# Swaps in a nanobody designed against Nitrospira single-stranded DNA-binding protein

Target, the single-stranded DNA-binding protein from Nitrospira: MTYAHVELVGRVATTPVCAAVGARRVTNLRVAIDRPIQATRPGHTPPLFLSVCIWDHALDHQLPSLTKGQTVKVTGRLDTRTSAHTGLTYTHVVTDHIELMPPEVHRRAA

Starting nanobody, numbered sequentially along the chain: QVQLQESGGGLVQAGGSLRLSCAASGHTISGYDMGWFRQAPGKEREFVGAIFWRGGDTSYADSVKDRFTISRDNAKNTVYLEMNNLKPEDTAVYYCAAVQDYGPLFGLADGYDYWGQGTQVTVSS

Folding the sequences together gives this model.
């Protein structure tokens, strides 16, 4: 038995879009995640961007309106789609759980 | 292979209306989710709305809700975007897009396989 499970913390990078697909609702957004390597040089690498879909039953009553710029924690599974036109493969996250992370509190602000 | 071609763009005064067409060839649009996106100069391509082949549901970006309507005519293999009460901020190149069998990324460009070349819409004040 094999599987891929993911946990990520990142910033909502696009305005979330939500719509009905059949009897269910789905929300689409992209998450920006800072690269974990030593990217402190001038001209450092841009963030990792991942597409995320969130079916309504994954976040029942706990999800306030998501907005661009918020920090979120997403857990779920990886899935892929392959373009029938170009043959390129795109990876996205199918969400099991998403939560808003509290705003970062600096020590000097406390 | 699906080929998409948009038409119906042009210059219109604020408050006016336009209807864009997206004609498909090479395949029927049966079984395809269809989306409309737009891109203004210097901005990212943004979602406008989508029409799903299962159930015929539609979805719209908040900025165009109640002003824009998406419909499809299977006999003509064409999807339409009716735009009413146009505003200068609606000025953009409008693209239609199609994907078969996978709609959970309907609001993101990378959820679509086939794209038209775009049609310019310009709304003057």
């Amino acid at each position: 038995m094999t599987y891929a499970h993911v946990e990520l913390v990142g910033r909502v990078a696009t305005t979330p879009v939500c719509a009905a697909v059949g009897a269910r609702r789905v929300t689409n957004l992209r998450v920006a995640i800072d690269r974990p390597i030593q990217a402190t040089r001038p001209g450092h690498t841009p963030p990792l961007f991942l597409s995320v879909c969130i079916w309504d039953h994954a976040l029942d009553h706990q999800l306030p309106s998501l907005t661009k710029g918020q920090t979120v924690k997403v857990t779920g599974r990886l899935d892929t789609r392959t373009s029938a036109h170009t043959g390129l493969t795109y990876t996205h996250v199918v969400t099991d759980h998403i939560e808003l992370m509290p705003p970062e509190v600096h020590r000097r602000a406390a | 292979q699906v080929q998409l071609q948009e038409s119906g763009g042009g210059l219109v005064q604020a408050g006016g209306s336009l209807r864009l067409s997206c004609a498909a060839s090479g395949h029927t649009i049966s079984g395809y989710d269809m989306g409309w996106f737009r891109q203004a100069p210097g901005k990212e391509r943004e979602f406008v709305g989508a029409i799903f082949w299962r159930g015929g549901d539609t979805s719209y970006a908040d900025s165009v809700k109640d002003r824009f309507t998406i419909s499809r005519d299977n006999a003509k293999n064409t999807v339409y975007l009716e735009m009413n009460n146009l505003k200068p901020e609606d000025t953009a190149v409008y693209y239609c897009a199609a994907v078969q069998d996978y709609g959970p990324l309907f609001g993101l460009a990378d959820g679509y396989d086939y794209w038209g070349q775009g049609t310019q819409v310009t709304v003057s004040s």

All structures and effects on binding are a prediction model's estimates, presumably reasonable but not measured.

## 1. P104A + D110N + Y112E

The CDR3 mutant P104A + D110N + Y112E is predicted to be strongly deleterious relative to the starting design, which remains the reference. Binder P104 rests against target C53 and W55, while binder D110 forms a salt bridge with target R30. Alanine lacks the ring and asparagine the charge. Either loss could matter, as could the new acid at the peripheral binder position 112.

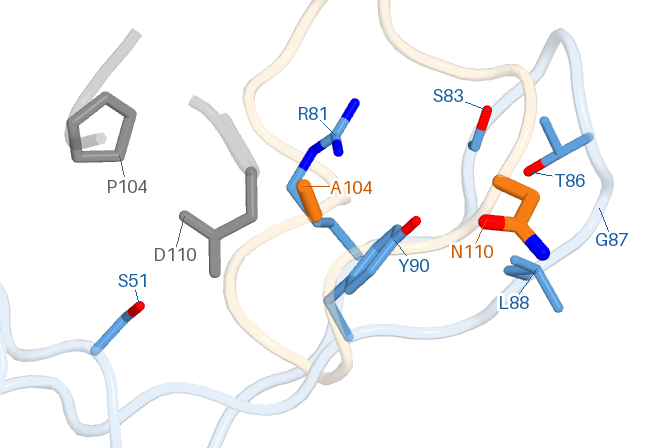
P104A + D110N near target S51, R81 and Y90, with old side chains gray, new ones orange and target residues blue. These views use one predicted model apiece and draw its polar contacts as dashes; a bond that most other predictions lack is treated as absent in the text.

## 2. L105P + L108I

By the model, L105P + L108I makes binding far less likely. In CDR3, L105 contacts target H92, and L108 lies against target N28, R30 and S51. Proline restricts the backbone and isoleucine branches close to it, so the loop may no longer fit these strands.

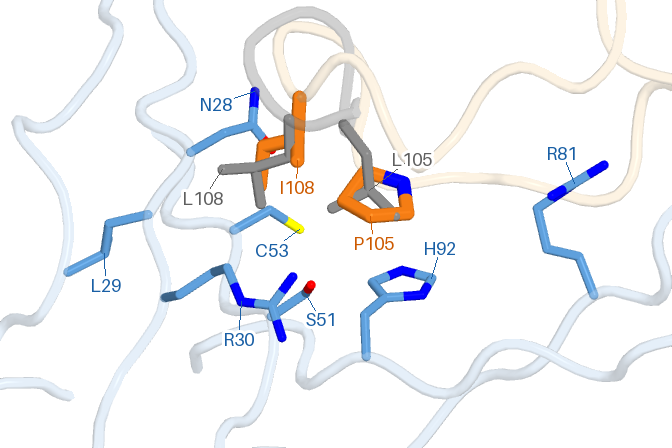
L105P + L108I beside target N28, R30, S51 and H92.

## 3. V99T + Q100R

V99T + Q100R, early in CDR3, is expected to hurt. Binder V99 only grazes target R81, and binder Q100 has no consistent partner, so the contacts do not explain the result.

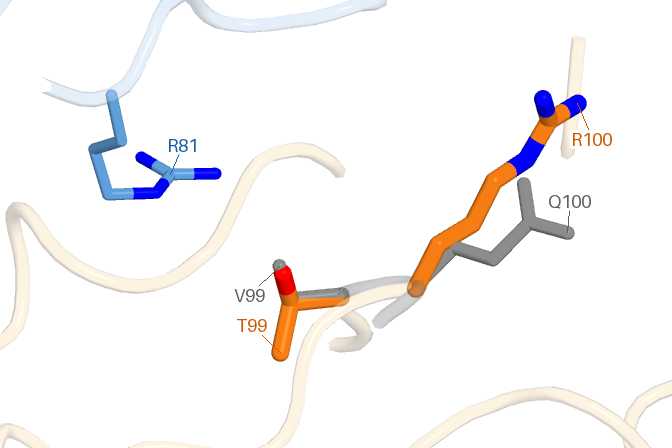
V99T + Q100R with target R81.

## 4. L105N + D113Q

The pair L105N + D113Q is predicted to destabilize the complex. Glutamine cannot keep the salt bridge between CDR3 residue D113 and target R81, and asparagine replaces the leucine next to target H92. The lost charge is a plausible cause, though neither swap is tested alone.

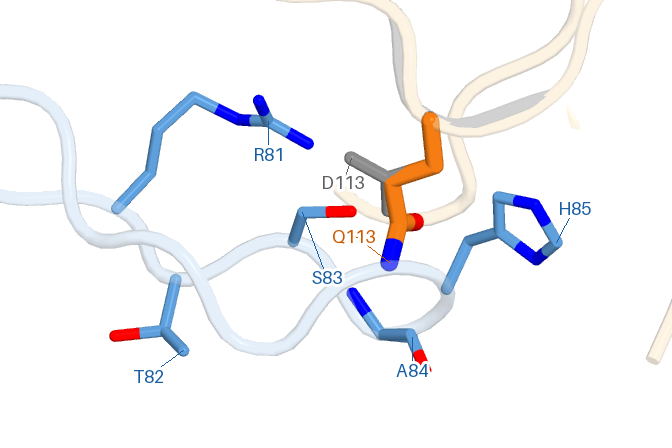
D113Q near target R81, S83 and H85.

## 5. D57E + Y102F + G107R

With D57E + Y102F + G107R, the model finds the nanobody much less likely to bind. Binder G107 makes a backbone hydrogen bond to target N28, and arginine may be too bulky for so close an approach. The conservative swaps, D57E in CDR2 near target A20 and Y102F in CDR3 at target R81, may also contribute.

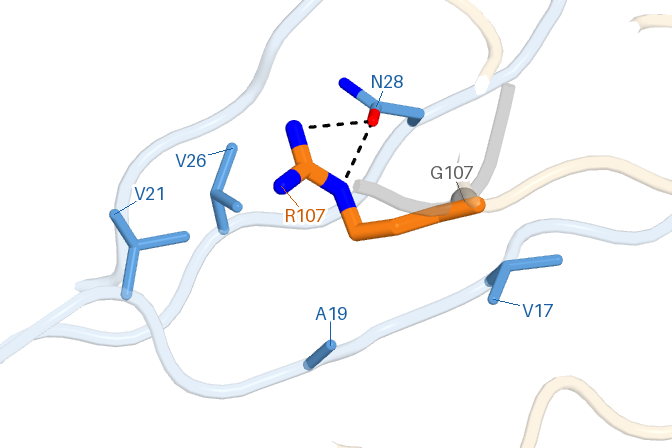
G107R among target V17, A19, V26 and N28.

## 6. L105N + F106R

A large destabilization is predicted for L105N + F106R. In the reference, CDR3 residue F106 covers a mostly nonpolar patch formed by target V17, C18, A19, V26 and N28. Burying a charge there is probably costly, although the effect cannot be separated from that of L105N.

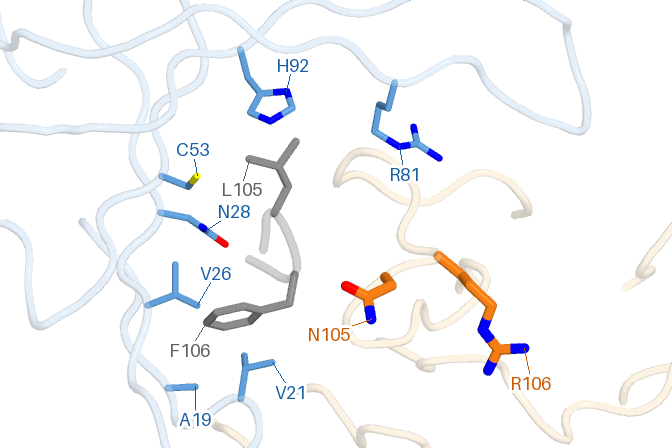
L105N + F106R facing target A19, V26, N28 and H92.

## 7. L105Q + F106L

L105Q + F106L is expected to hurt considerably. Leucine keeps binder position 106 hydrophobic but may cover the patch around target V26 less well than a flat ring. Glutamine also changes the side chain facing target H92, and the model cannot place the mutant reliably.

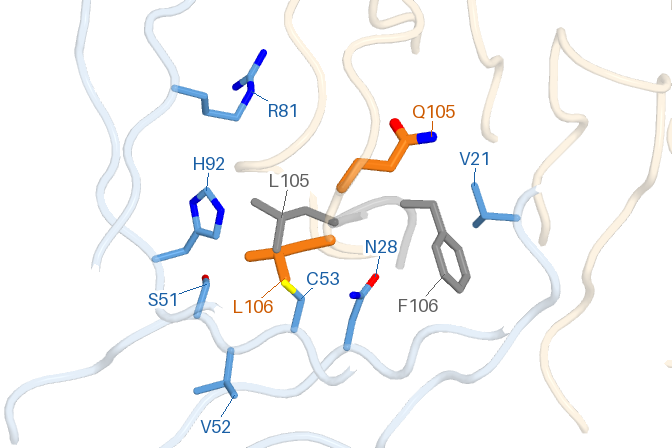
L105Q + F106L near target V21, N28, C53 and H92.

## 8. Y102W + F106N

The model predicts Y102W + F106N to be highly deleterious. Tryptophan enlarges the ring that meets target R81, while the small, polar asparagine offers little to target V17, A19 and V26. The shared outcome of these F106 mutants suggests that this binder ring matters.

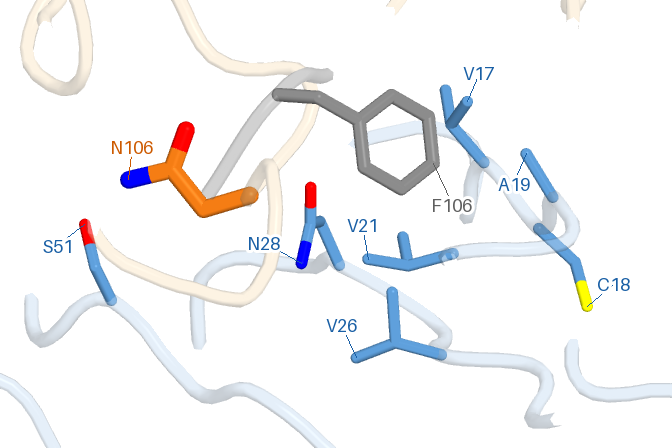
F106N opposite target V17, A19, V26 and N28.

## 9. L105T + D113S

Combining L105T + D113S is predicted to destabilize the complex severely. Both side chains shorten, so threonine may fall short of target H92, and serine has no charge to pair with target R81.

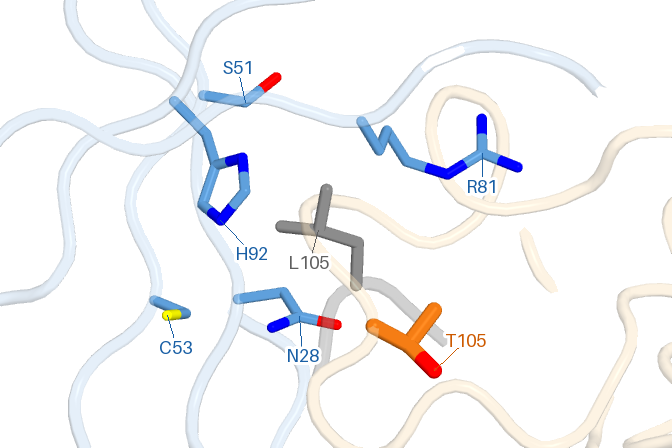
L105T beside target S51, C53 and H92.

## 10. F52Y + Y112N

The F52Y + Y112N mutant is less likely to bind, by the model. F52 in CDR2 leans on target V21, which offers an added hydroxyl no side-chain partner. Binder Y112 hardly reaches target R81, so any cost of replacing it may lie in supporting CDR3.

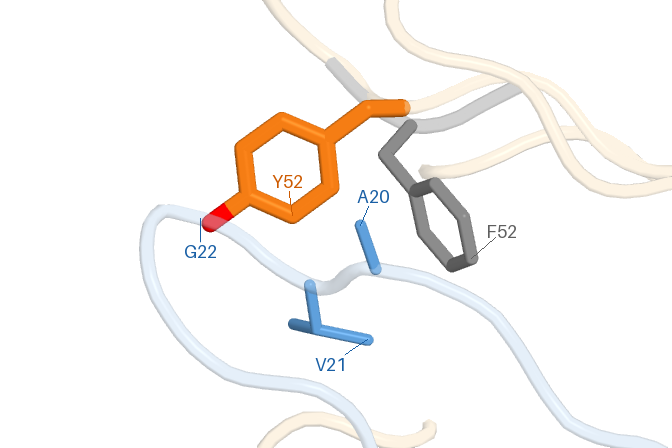
F52Y next to target A20, V21 and G22.

## 11. L108T + Y114T

A deleterious effect is predicted for L108T + Y114T. Binder L108 sits against target N28, R30 and S51, and binder Y114, at the end of CDR3, against target H85. The smaller threonines probably fill both sites less well.

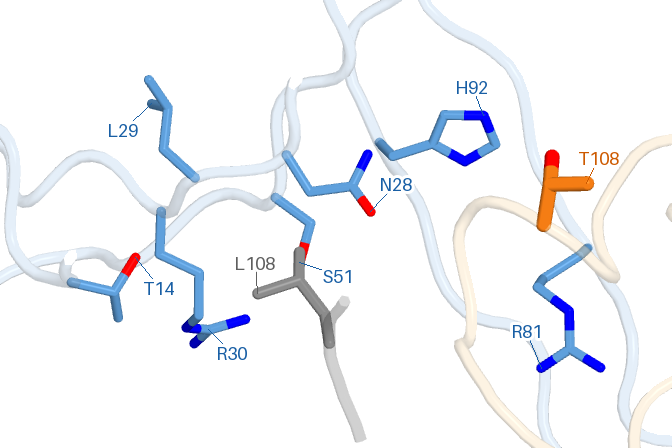
L108T near target N28, R30 and S51.

## 12. L105E + F106L

Binding is modelled as far less likely for L105E + F106L. The ring over target V17, A19 and V26 again becomes leucine, now with an acid replacing the leucine by target H92. The similar outcome in mutant 7 points toward F106L without isolating it.

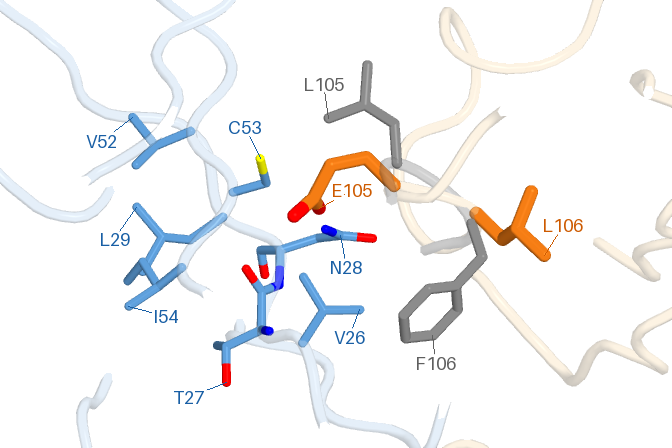
L105E + F106L with target V26, N28 and C53.

## 13. Y102L + G111I

Y102L + G111I is predicted to be beneficial and becomes the reference. Contact with target R81 shifts along CDR3: L102 only brushes it, whereas I111 packs against it and makes a backbone hydrogen bond that glycine did not. The framework also gains contacts, F47 with target A19, and Y60 and K65 with target A20. These gains may outweigh the separation of binder L108 from target R30 and S51.

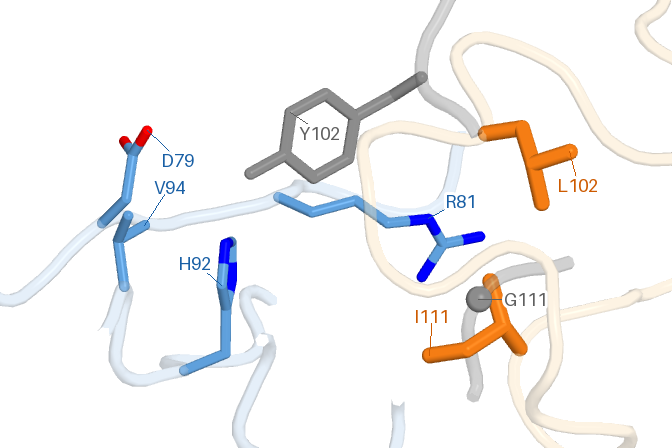
Y102L + G111I around target D79, R81, H92 and V94.

## 14. S59E + Y114K

Against the new reference, S59E + Y114K is expected to hurt badly. S59 in CDR2 hydrogen-bonds to the backbone of target A20, while binder Y114 both packs against and hydrogen-bonds to target H85. Long, charged replacements probably reproduce neither arrangement.

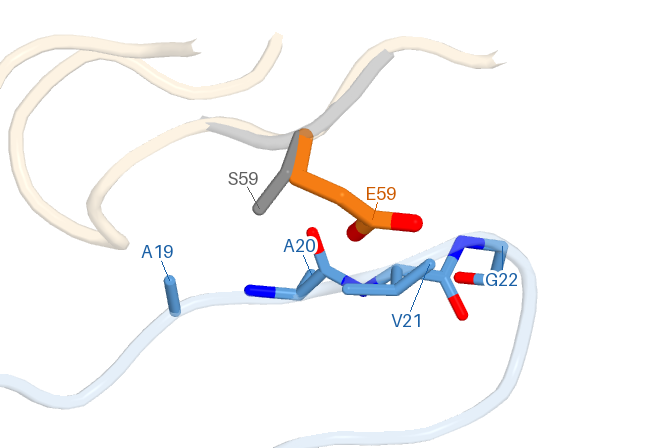
S59E alongside target A19, A20 and V21.

## 15. L105I + L108F

L105I + L108F is predicted to stabilize the complex, and both swaps are carried forward. Binder I105 keeps leucine's contacts with target S51, C53 and H92 and adds target N28 and V52. Where binder L108 reached only target N28, the ring also reaches target V17, L29 and R30. Broader packing plausibly offsets the loss of binder F47's contact with target A19 and binder D101's backbone hydrogen bond to target R81.

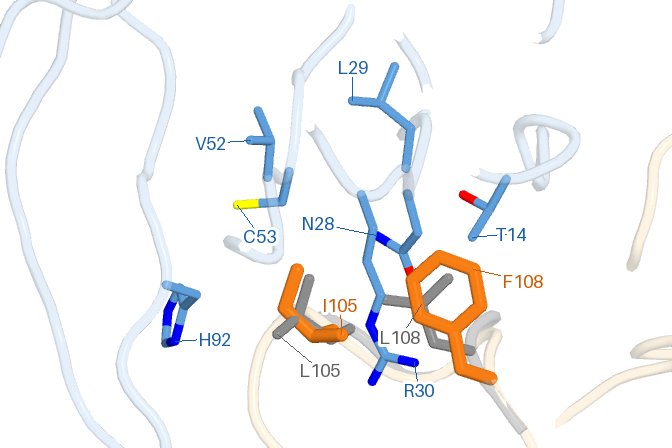
L105I + L108F against target N28, L29, R30, V52 and H92.

## 16. I105A + F108L

The I105A + F108L mutant is predicted to be strongly deleterious. Alanine is probably too short to span target S51, C53 and H92 as isoleucine does, and restoring leucine removes the ring that reaches target L29 and R30. Shrinking both together may leave too little packing.

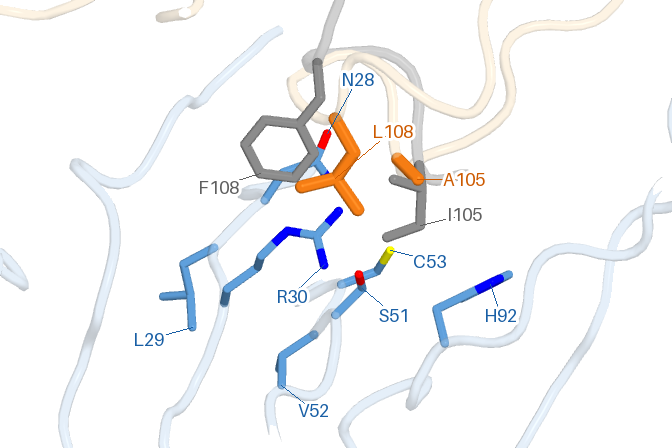
I105A + F108L near target N28, R30, C53 and H92.

## 17. V99A + I105D + G107A

V99A + I105D + G107A is expected to help and becomes the reference. Binder A107 keeps glycine's backbone hydrogen bond to target N28 and adds packing against target V17 and N28, suggesting room for a methyl group. Binder D105 retains only target H92, and binder A99, like valine, just skims target R81.

Elsewhere, binder F47, F108 and I111 gain contacts with target A19, S51 and Y90, respectively, while binder F106 loses its backbone hydrogen bond to target N28. No single swap can be credited.

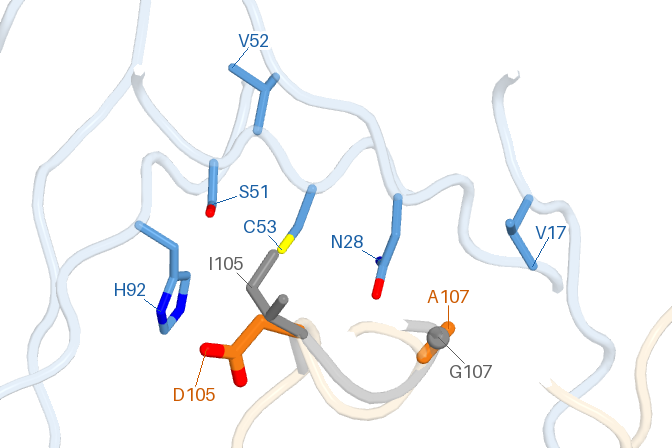
I105D + G107A with target V17, N28, S51 and H92.

## What the predictions favor

The best design is mutant 17, which carries V99A + Y102L + L105D + G107A + L108F + G111I and is, by the model, far more likely to bind than the start.

Final sequence: QVQLQESGGGLVQAGGSLRLSCAASGHTISGYDMGWFRQAPGKEREFVGAIFWRGGDTSYADSVKDRFTISRDNAKNTVYLEMNNLKPEDTAVYYCAAAQDLGPDFAFADIYDYWGQGTQVTVSS

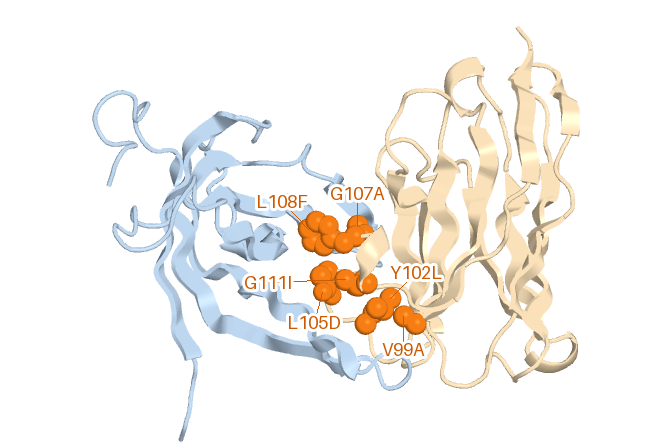
The whole final complex, with the target pale blue, the binder pale orange and side chains that differ from the start as orange spheres.

In the confidently predicted interface, CDR3 lies across the target's strands. Because the swaps come in groups, the preference at each position is an inference. The predictions favor phenylalanine at binder 106, over target A19, V21 and V26, and at binder 108, over target N28, L29, R30 and S51. Between them, a small alanine preserves the backbone hydrogen bond to target N28. Binder P104 covers target C53 and W55, and the hydrophobic binder I111 meets target Y90 and makes a backbone hydrogen bond to target R81.

Around this core, the model favors an acid at binder 110 for target R30, aspartate at binder 113 for target S83, and tyrosine at binder 114 for target H85. Outside CDR3, binder S59 and Y60 hydrogen-bond to the backbone of target A20, binder F47 covers target V17 and A19, and binder D62 pairs with target C18 and R25.

The predictions argue against removing the rings at binder 104, 106, 108 or 114, neutralizing binder 110 or 113, or placing long, charged residues at binder 59 or 107. Binder 105 follows no simple rule, since both isoleucine and aspartate occur in favored mutants.